# A nanobody against a PepSY domain-containing protein

Our target, a PepSY domain-containing protein from Pseudomonadota: MKTLILTALVMAFASPAFAADKCDVPTGQWQPREALQKKLESEGWKVRSIKTEHGCYEAKALDANGKKLEAVFNPKTLESVGADSDDG

Our starting nanobody, numbered sequentially along the chain: EVQLLESGGGLVQPGGSLRLSCAASGRTSSIAIMGWFRQAPGKGREFVATILIGLDIDYYGDSVKGRFTISRDNSKNTAYLQMNSLRAEDTAVYYCAARNQLSLIVNKEELYDYWGQGTQVTVSS

Structure prediction before any mutation:
């Protein structure tokens, strides 16, 4: 029941998931946004912006070939979230 | 805990094609990257291709770019490697690999969390 009900996110296919469930981190435990930017840049991301979305960091960037990257990160651990979450 | 199972290897003539499959089972929702490495006799594992799940972005090793295509079937937790225009130097054991963290560092085998058993591809006239 509980998992069936939460999909009121309507989309006809993969719905926007609830990023906040994956990050659920008290604000006082957040690392600075600059720490995430530095980490991503060291891994080859060309970071364009990092915004707060539903209790997580959302990074928008380009790879070396100009392809768009958009991913969600835990603001405490700085680990990516979308791959193991309901919110993609 | 993720298990990876490769299939589709075999013997093929130069210029031919093969399609490899890698089926993932277990806690597959944690997988952020799936990819392929290969190991020719007497050599280390060489990066072949990877796909960044959720972003539908793929990267290829220089020796296979333009000939190989990686893809994924989200409904089956399966990655595919379409290998076209095969050459003798493509002969190797092909390994599927997966990683739980999204990264643009895709070509370092030590960073992958899970590995399949390998499937042999032999290109010979």

Every structure and outcome here is a computed prediction, and none is a laboratory measurement.

## Y59W/L104D

The binder bearing Y59W/L104D is predicted to fall far short of the starting design, our template. In the template, CDR2's Tyr59 hydrogen-bonds to target Asp63, and CDR3's Leu104 rests against target Gly44, Trp45, Asp63 and Leu69. The candidate has no reliable placement. Aspartate probably suits that largely nonpolar patch poorly, though either mutation could be responsible.

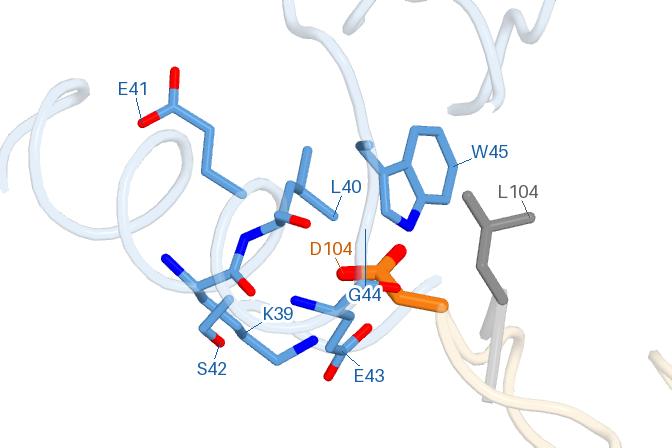
L104D laid onto the earlier pose near target Glu43, Gly44 and Trp45, with the old side chain gray, the new one orange and target residues blue. Each close-up shows one of several predicted models, with close polar atoms joined by dashes; the text goes by what most predictions agree on, which may be fewer bonds.

## Q101Y

When you put Q101Y into CDR3, predicted affinity falls. Gln101 lies against target Glu79 and hydrogen-bonds to the backbone of target Ser80; tyrosine finds no lasting partner. Binder Leu102 also loses its bond to Ser80, and new bonds to target Glu43 apparently don't compensate.

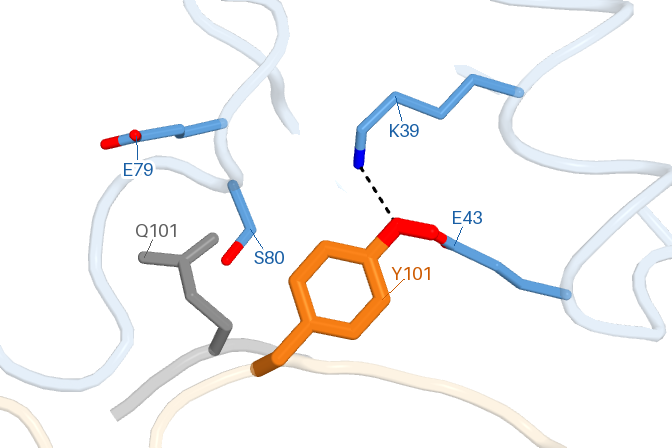
Q101Y with target Lys39, Glu43, Glu79 and Ser80.

## Y59M

With Y59M, the modelled grip weakens, and the binder's position becomes uncertain. Methionine has neither the ring nor the hydroxyl, suggesting that tyrosine's packing and hydrogen bond with target Asp63 help anchor CDR2.

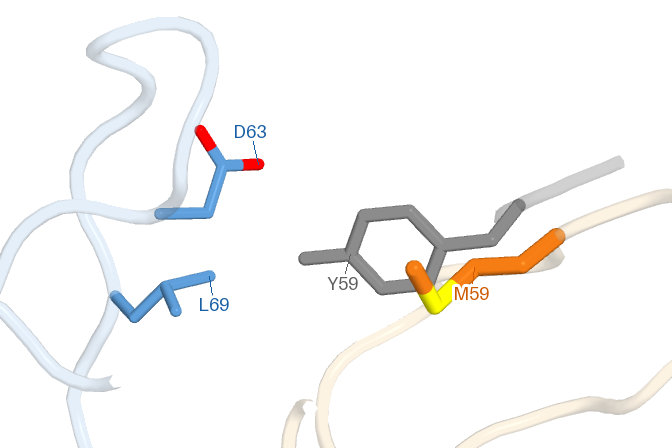
Y59M with target Asp63 and Leu69.

## L102V/L104F

The candidate bearing L102V/L104F is predicted to do far worse, with no dependable docking. Both CDR3 leucines lean on target Trp45. We have shortened one and enlarged the other, and either could spoil the fit.

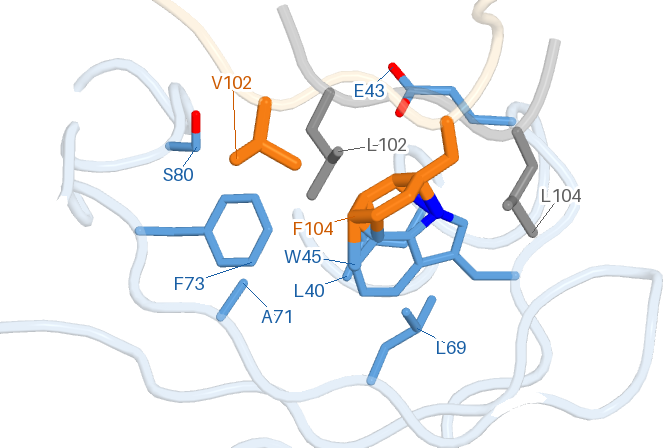
L102V/L104F with target Trp45, Leu69, Ala71 and Phe73.

## L104V

Put in L104V alone, and computed affinity drops. The model cannot place this binder with confidence. Valine is hydrophobic too, but shorter, so leucine's reach toward target Trp45 and Leu69 probably matters.

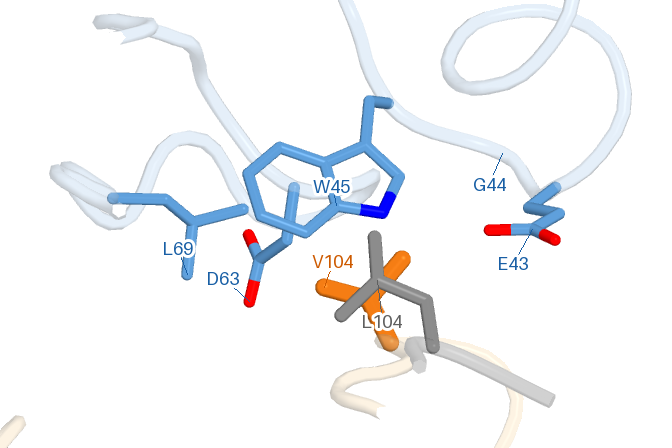
L104V with target Gly44, Trp45, Asp63 and Leu69.

## A32L/Y59N

With A32L/Y59N, the expected grip is far weaker, and no convincing complex forms. Ala32, in CDR1, has no stable contact to lose, whereas Tyr59 has target Asp63. Asparagine may be too short to stand in, but we cannot clear Leu32.

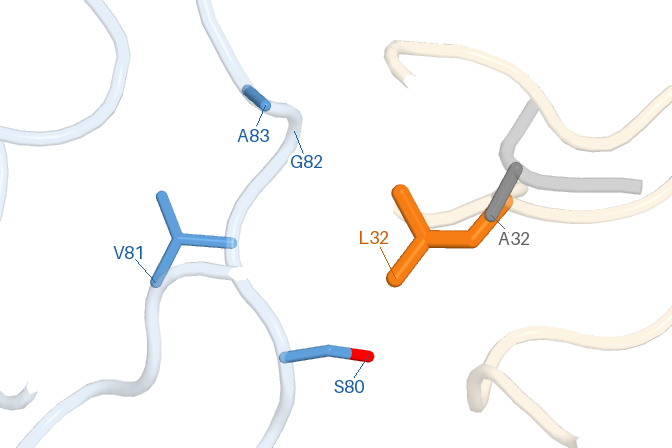
A32L with target Ser80, Val81, Gly82 and Ala83.

## A32N/I57S

The binder bearing A32N/I57S is predicted to match the template. Asn32 only grazes target Ser80. In CDR2, Ile57's packing against target Lys67 and Leu69 gives way to hydrogen bonds to Lys67 from Ser57 and the backbone of binder Asp56. It looks like an even trade, and we keep the template.

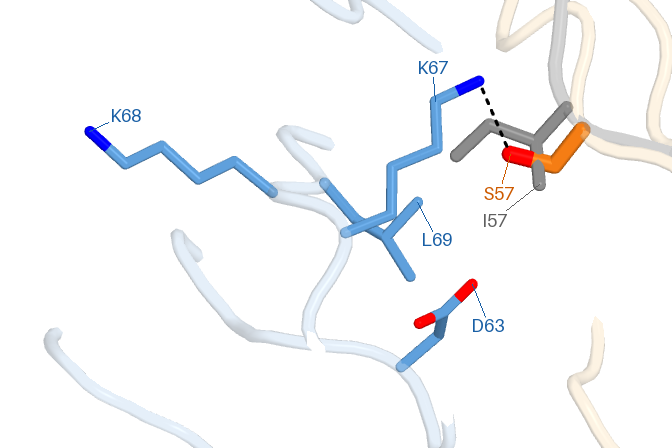
I57S with target Asp63, Lys67 and Leu69.

## S30K/L111R

When you put in S30K/L111R, predicted affinity rises. Neither original residue holds the target steadily. Now Lys30 in CDR1 forms a salt bridge with target Glu79, and Arg111 in CDR3 forms one with target Glu43, so complementary charge is the likely benefit.

The binder shifts, too. Its Arg99 pairs with Glu43, Leu55 reaches target Ala71 and Leu102 reaches target Phe73, while Gln101 leaves Glu79 and Leu102 loses its bond to target Ser80. This becomes our template.

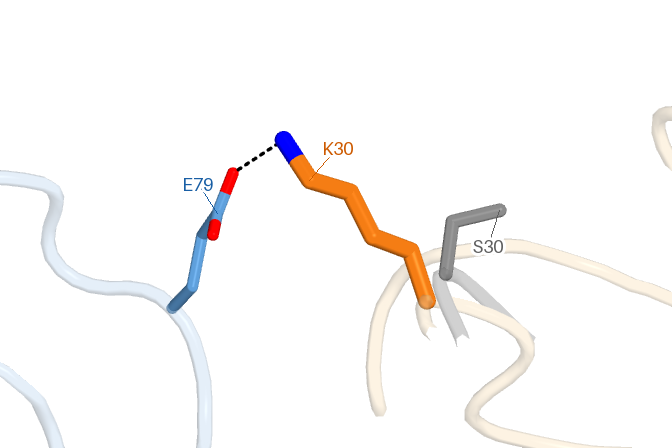
S30K beside target Glu79, with the old binder laid onto the new pose.

## R111S

With R111S, the modelled grip loosens. Serine cannot make the salt bridge to target Glu43, the binder moves, and its Ser103 loses a hydrogen bond to that glutamate. Lys30 is still present, so Arg111 appears to contribute in its own right.

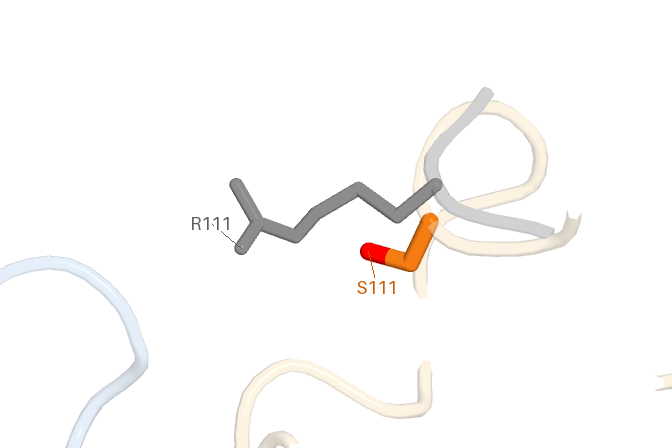
R111S, with the old binder laid onto the new pose and no target residue close enough to draw.

## G54F/L55N

The candidate bearing G54F/L55N is predicted to trail the template badly. In CDR2, Phe54 replaces a glycine that just skims target Ala83, and takes over Leu55's contact with target Ala71. Asn55 merely brushes target Leu69, and binder Leu102 leaves target Phe73. Either the added bulk or the lost leucine might disturb this hydrophobic fit.

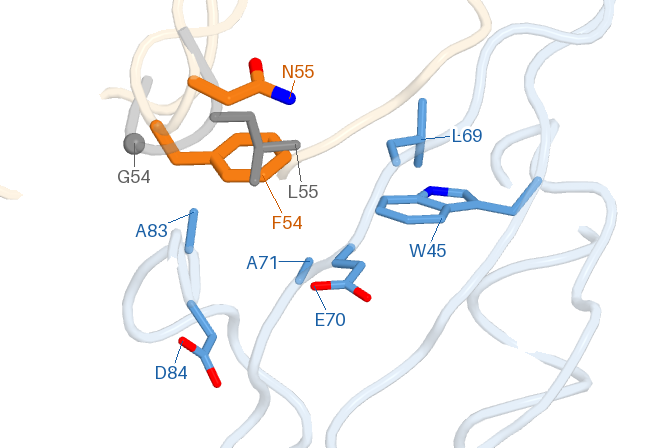
G54F/L55N with target Trp45, Leu69, Ala71 and Ala83.

## I57L/L102W

Put in I57L/L102W, and expected affinity declines. Leu57 keeps target Leu69 and adds Lys67; Trp102 keeps target Trp45, Phe73 and Ser80 and adds Ala71. The binder shifts, but the contacts don't explain the loss. Touching more of the target guarantees nothing.

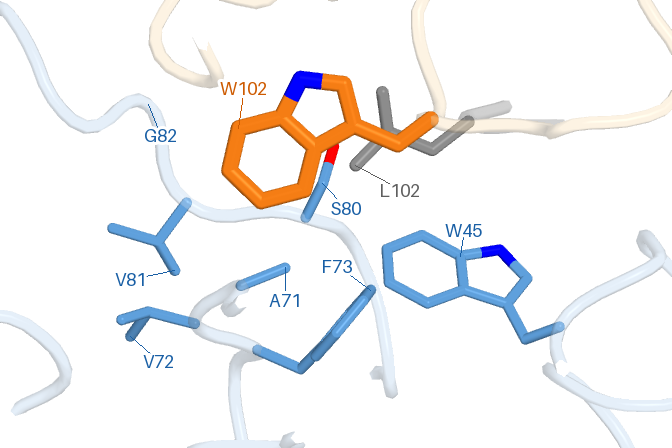
L102W with target Trp45, Ala71, Phe73 and Ser80.

## I57S/L104F

With I57S/L104F, the computed grip is much poorer. Phe104 keeps leucine's partners, but Ser57 makes only glancing contact where isoleucine sat against target Leu69. Binder Leu55 slides from target Ala71 to Leu69, and Leu102 loses target Phe73. Ser57 was tolerated in an earlier pairing, so we might suspect the ring, without proof.

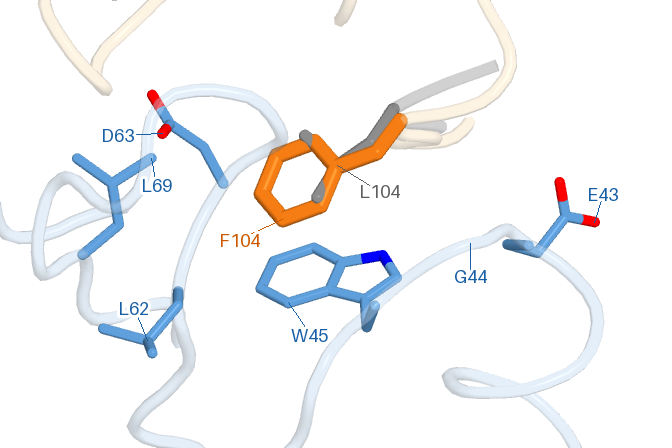
L104F with target Gly44, Trp45, Asp63 and Leu69.

## I57P/Q101Y

The binder bearing I57P/Q101Y is predicted to outperform the template. Pro57 keeps target Leu69 and adds Lys67. Where Gln101 hardly reaches target Lys39 and Glu43, Tyr101 settles against both, along with Phe73 and Leu78, and hydrogen-bonds to Leu78's backbone. We gain even though binder Leu102 leaves Phe73 and Arg99 nears the like-charged Lys39.

Remember that Q101Y hurt in the starting design. The shifted pose may give the ring a home, or proline may be helping. We carry both forward.

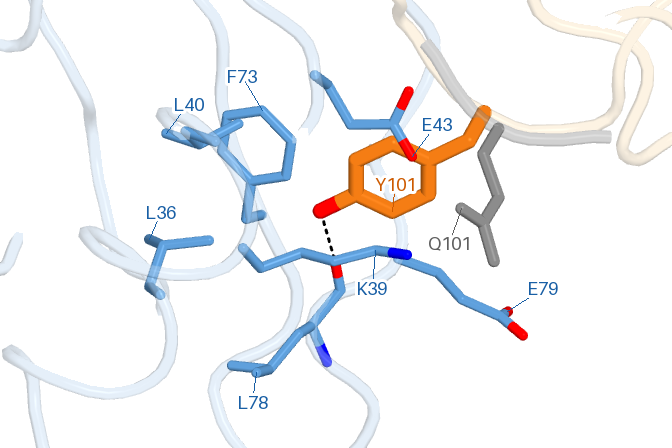
Q101Y with target Lys39, Glu43, Phe73 and Leu78.

## L104K

When you put in L104K, predicted affinity falls steeply, and no trustworthy pose remains. Target Asp63 might seem to invite lysine, but leucine also covers target Trp45 and Leu69, where burying a charge is probably costly.

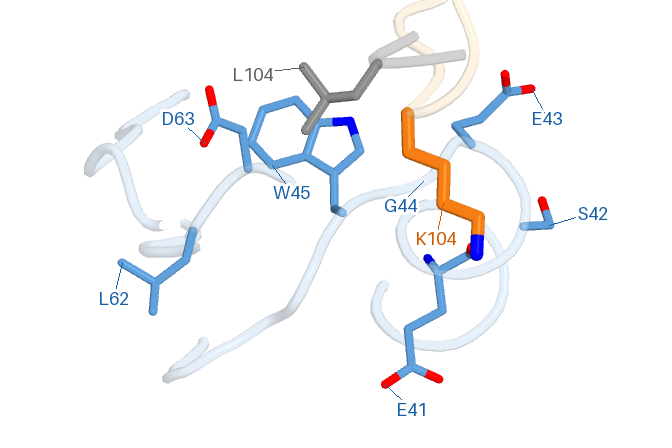
L104K laid onto the earlier pose near target Glu43, Trp45 and Asp63.

## Y59N/L104G

With Y59N/L104G, the modelled grip is far worse, and the docking is unresolved. We lose both the ring against target Asp63 and the side chain against target Trp45 and Leu69. Each position has already proved sensitive alone, so both may contribute.

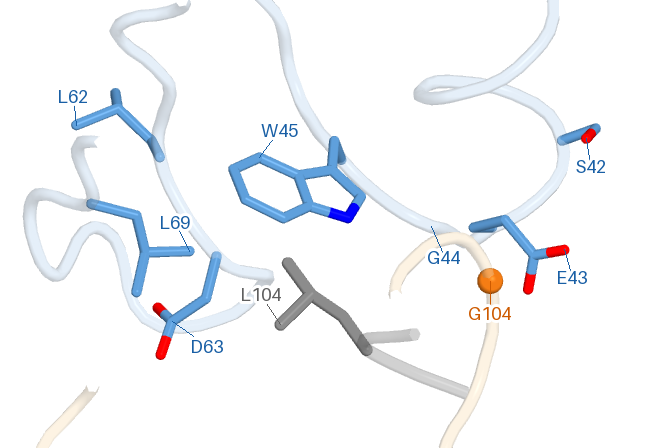
L104G laid onto the earlier pose near target Trp45, Asp63 and Leu69.

## A32G

The candidate bearing A32G is predicted to beat the template. Alanine only grazes target Ser80, and glycine has no lasting contact. Elsewhere, binder Leu55 gains target Trp45, while Tyr101 stops packing against target Leu78. Perhaps removing the methyl lets the loops settle, though the contacts give no clear answer. This is our new template.

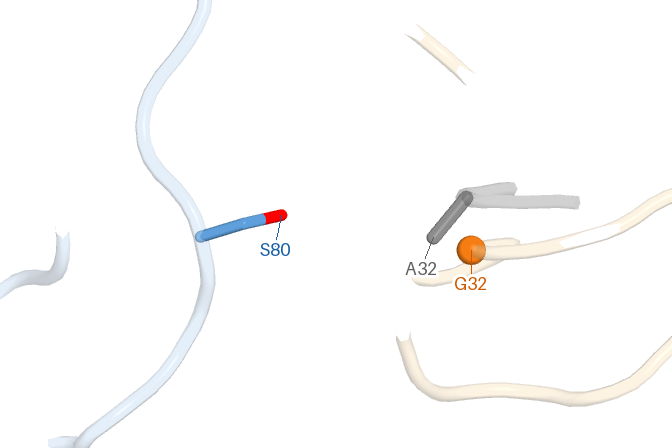
A32G with target Ser80.

## R111E

Put in R111E, and computed affinity drops sharply. Arginine bridges to target Glu43 and hydrogen-bonds to the backbone of target Ser42; glutamate does neither and is probably repelled. The binder shifts toward contacts with target Glu79 through Tyr101, but loses Lys30's salt bridge and Leu55's hold on target Trp45 and Ala71.

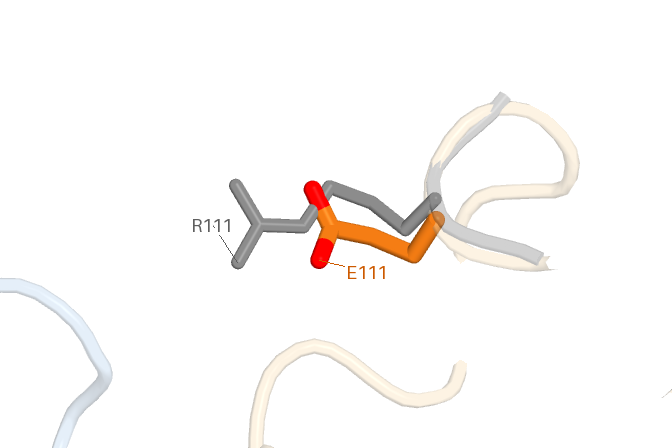
R111E, with the old binder laid onto the new pose and no target residue within drawing range.

## P57W/R99S

With P57W/R99S, the expected grip is far weaker. Ser99, in CDR3, escapes the like charge of target Lys39 but forfeits the salt bridge to target Glu43. Trp57 keeps proline's partners and hydrogen-bonds to target Asp63, which binder Tyr59 loses as the pose shifts. Either loss could explain the result.

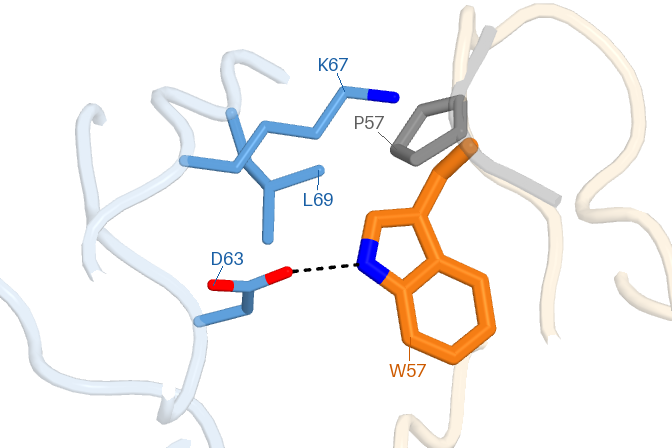
P57W with target Asp63, Lys67 and Leu69.

## S103N/R111T

The binder bearing S103N/R111T is predicted to underperform by a wide margin, with no credible placement. In the template, CDR3's Ser103 hydrogen-bonds to both backbone and side chain of target Glu43, and Arg111 supplies a salt bridge. Disturbing both probably undoes that network.

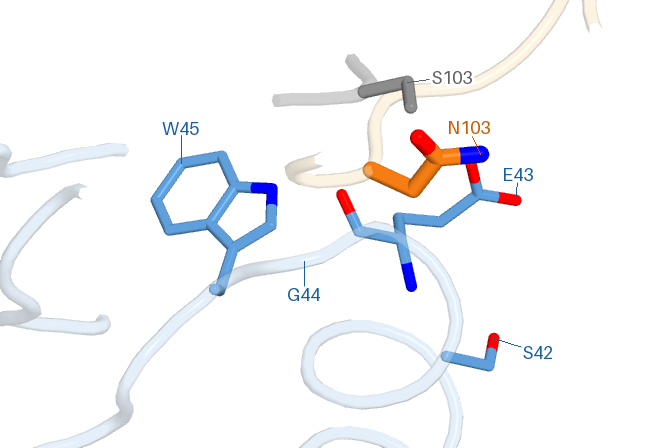
S103N laid onto the earlier pose near target Ser42, Glu43, Gly44 and Trp45.

## What this target wants

Our best design carries S30K/A32G/I57P/Q101Y/L111R. It has a confidently modelled interface and is predicted to bind far better than the starting nanobody.

Its sequence: EVQLLESGGGLVQPGGSLRLSCAASGRTSKIGIMGWFRQAPGKGREFVATILIGLDPDYYGDSVKGRFTISRDNSKNTAYLQMNSLRAEDTAVYYCAARNYLSLIVNKEERYDYWGQGTQVTVSS

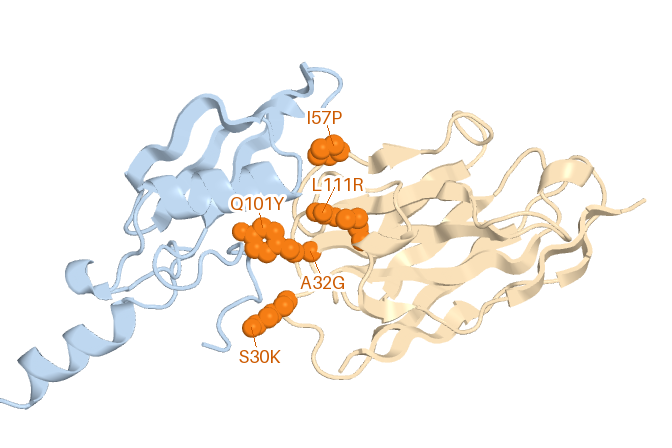
The whole final complex, with the target pale blue, the binder pale orange and side chains that differ from the start as orange spheres.

So what do the predictions favor? First, positive charge facing the target's glutamates: binder Lys30 at Glu79, and Arg99 and Arg111 at Glu43, supported by hydrogen bonds from Ser103. Of these, Arg111 has the most direct evidence.

Second, well-fitted hydrophobic side chains around target Trp45. Binder Leu55 spans it and Ala71, Leu102 spans it and Phe73, and Leu104 spans it and Leu69. Every candidate replacing one of these leucines does worse, though only position 104 is tested alone.

Third, the predictions favor binder Tyr59 at target Asp63, glycine at position 32 and, in this pose, the pairing of Pro57 against target Lys67 and Leu69 with Tyr101 against target Lys39 and Glu43.

They argue against shortening or charging Leu104, replacing Tyr59, and removing or reversing the charge at 111. They also caution against adding bulk merely to gain contacts, since a side chain's value seems to depend on how the whole binder sits.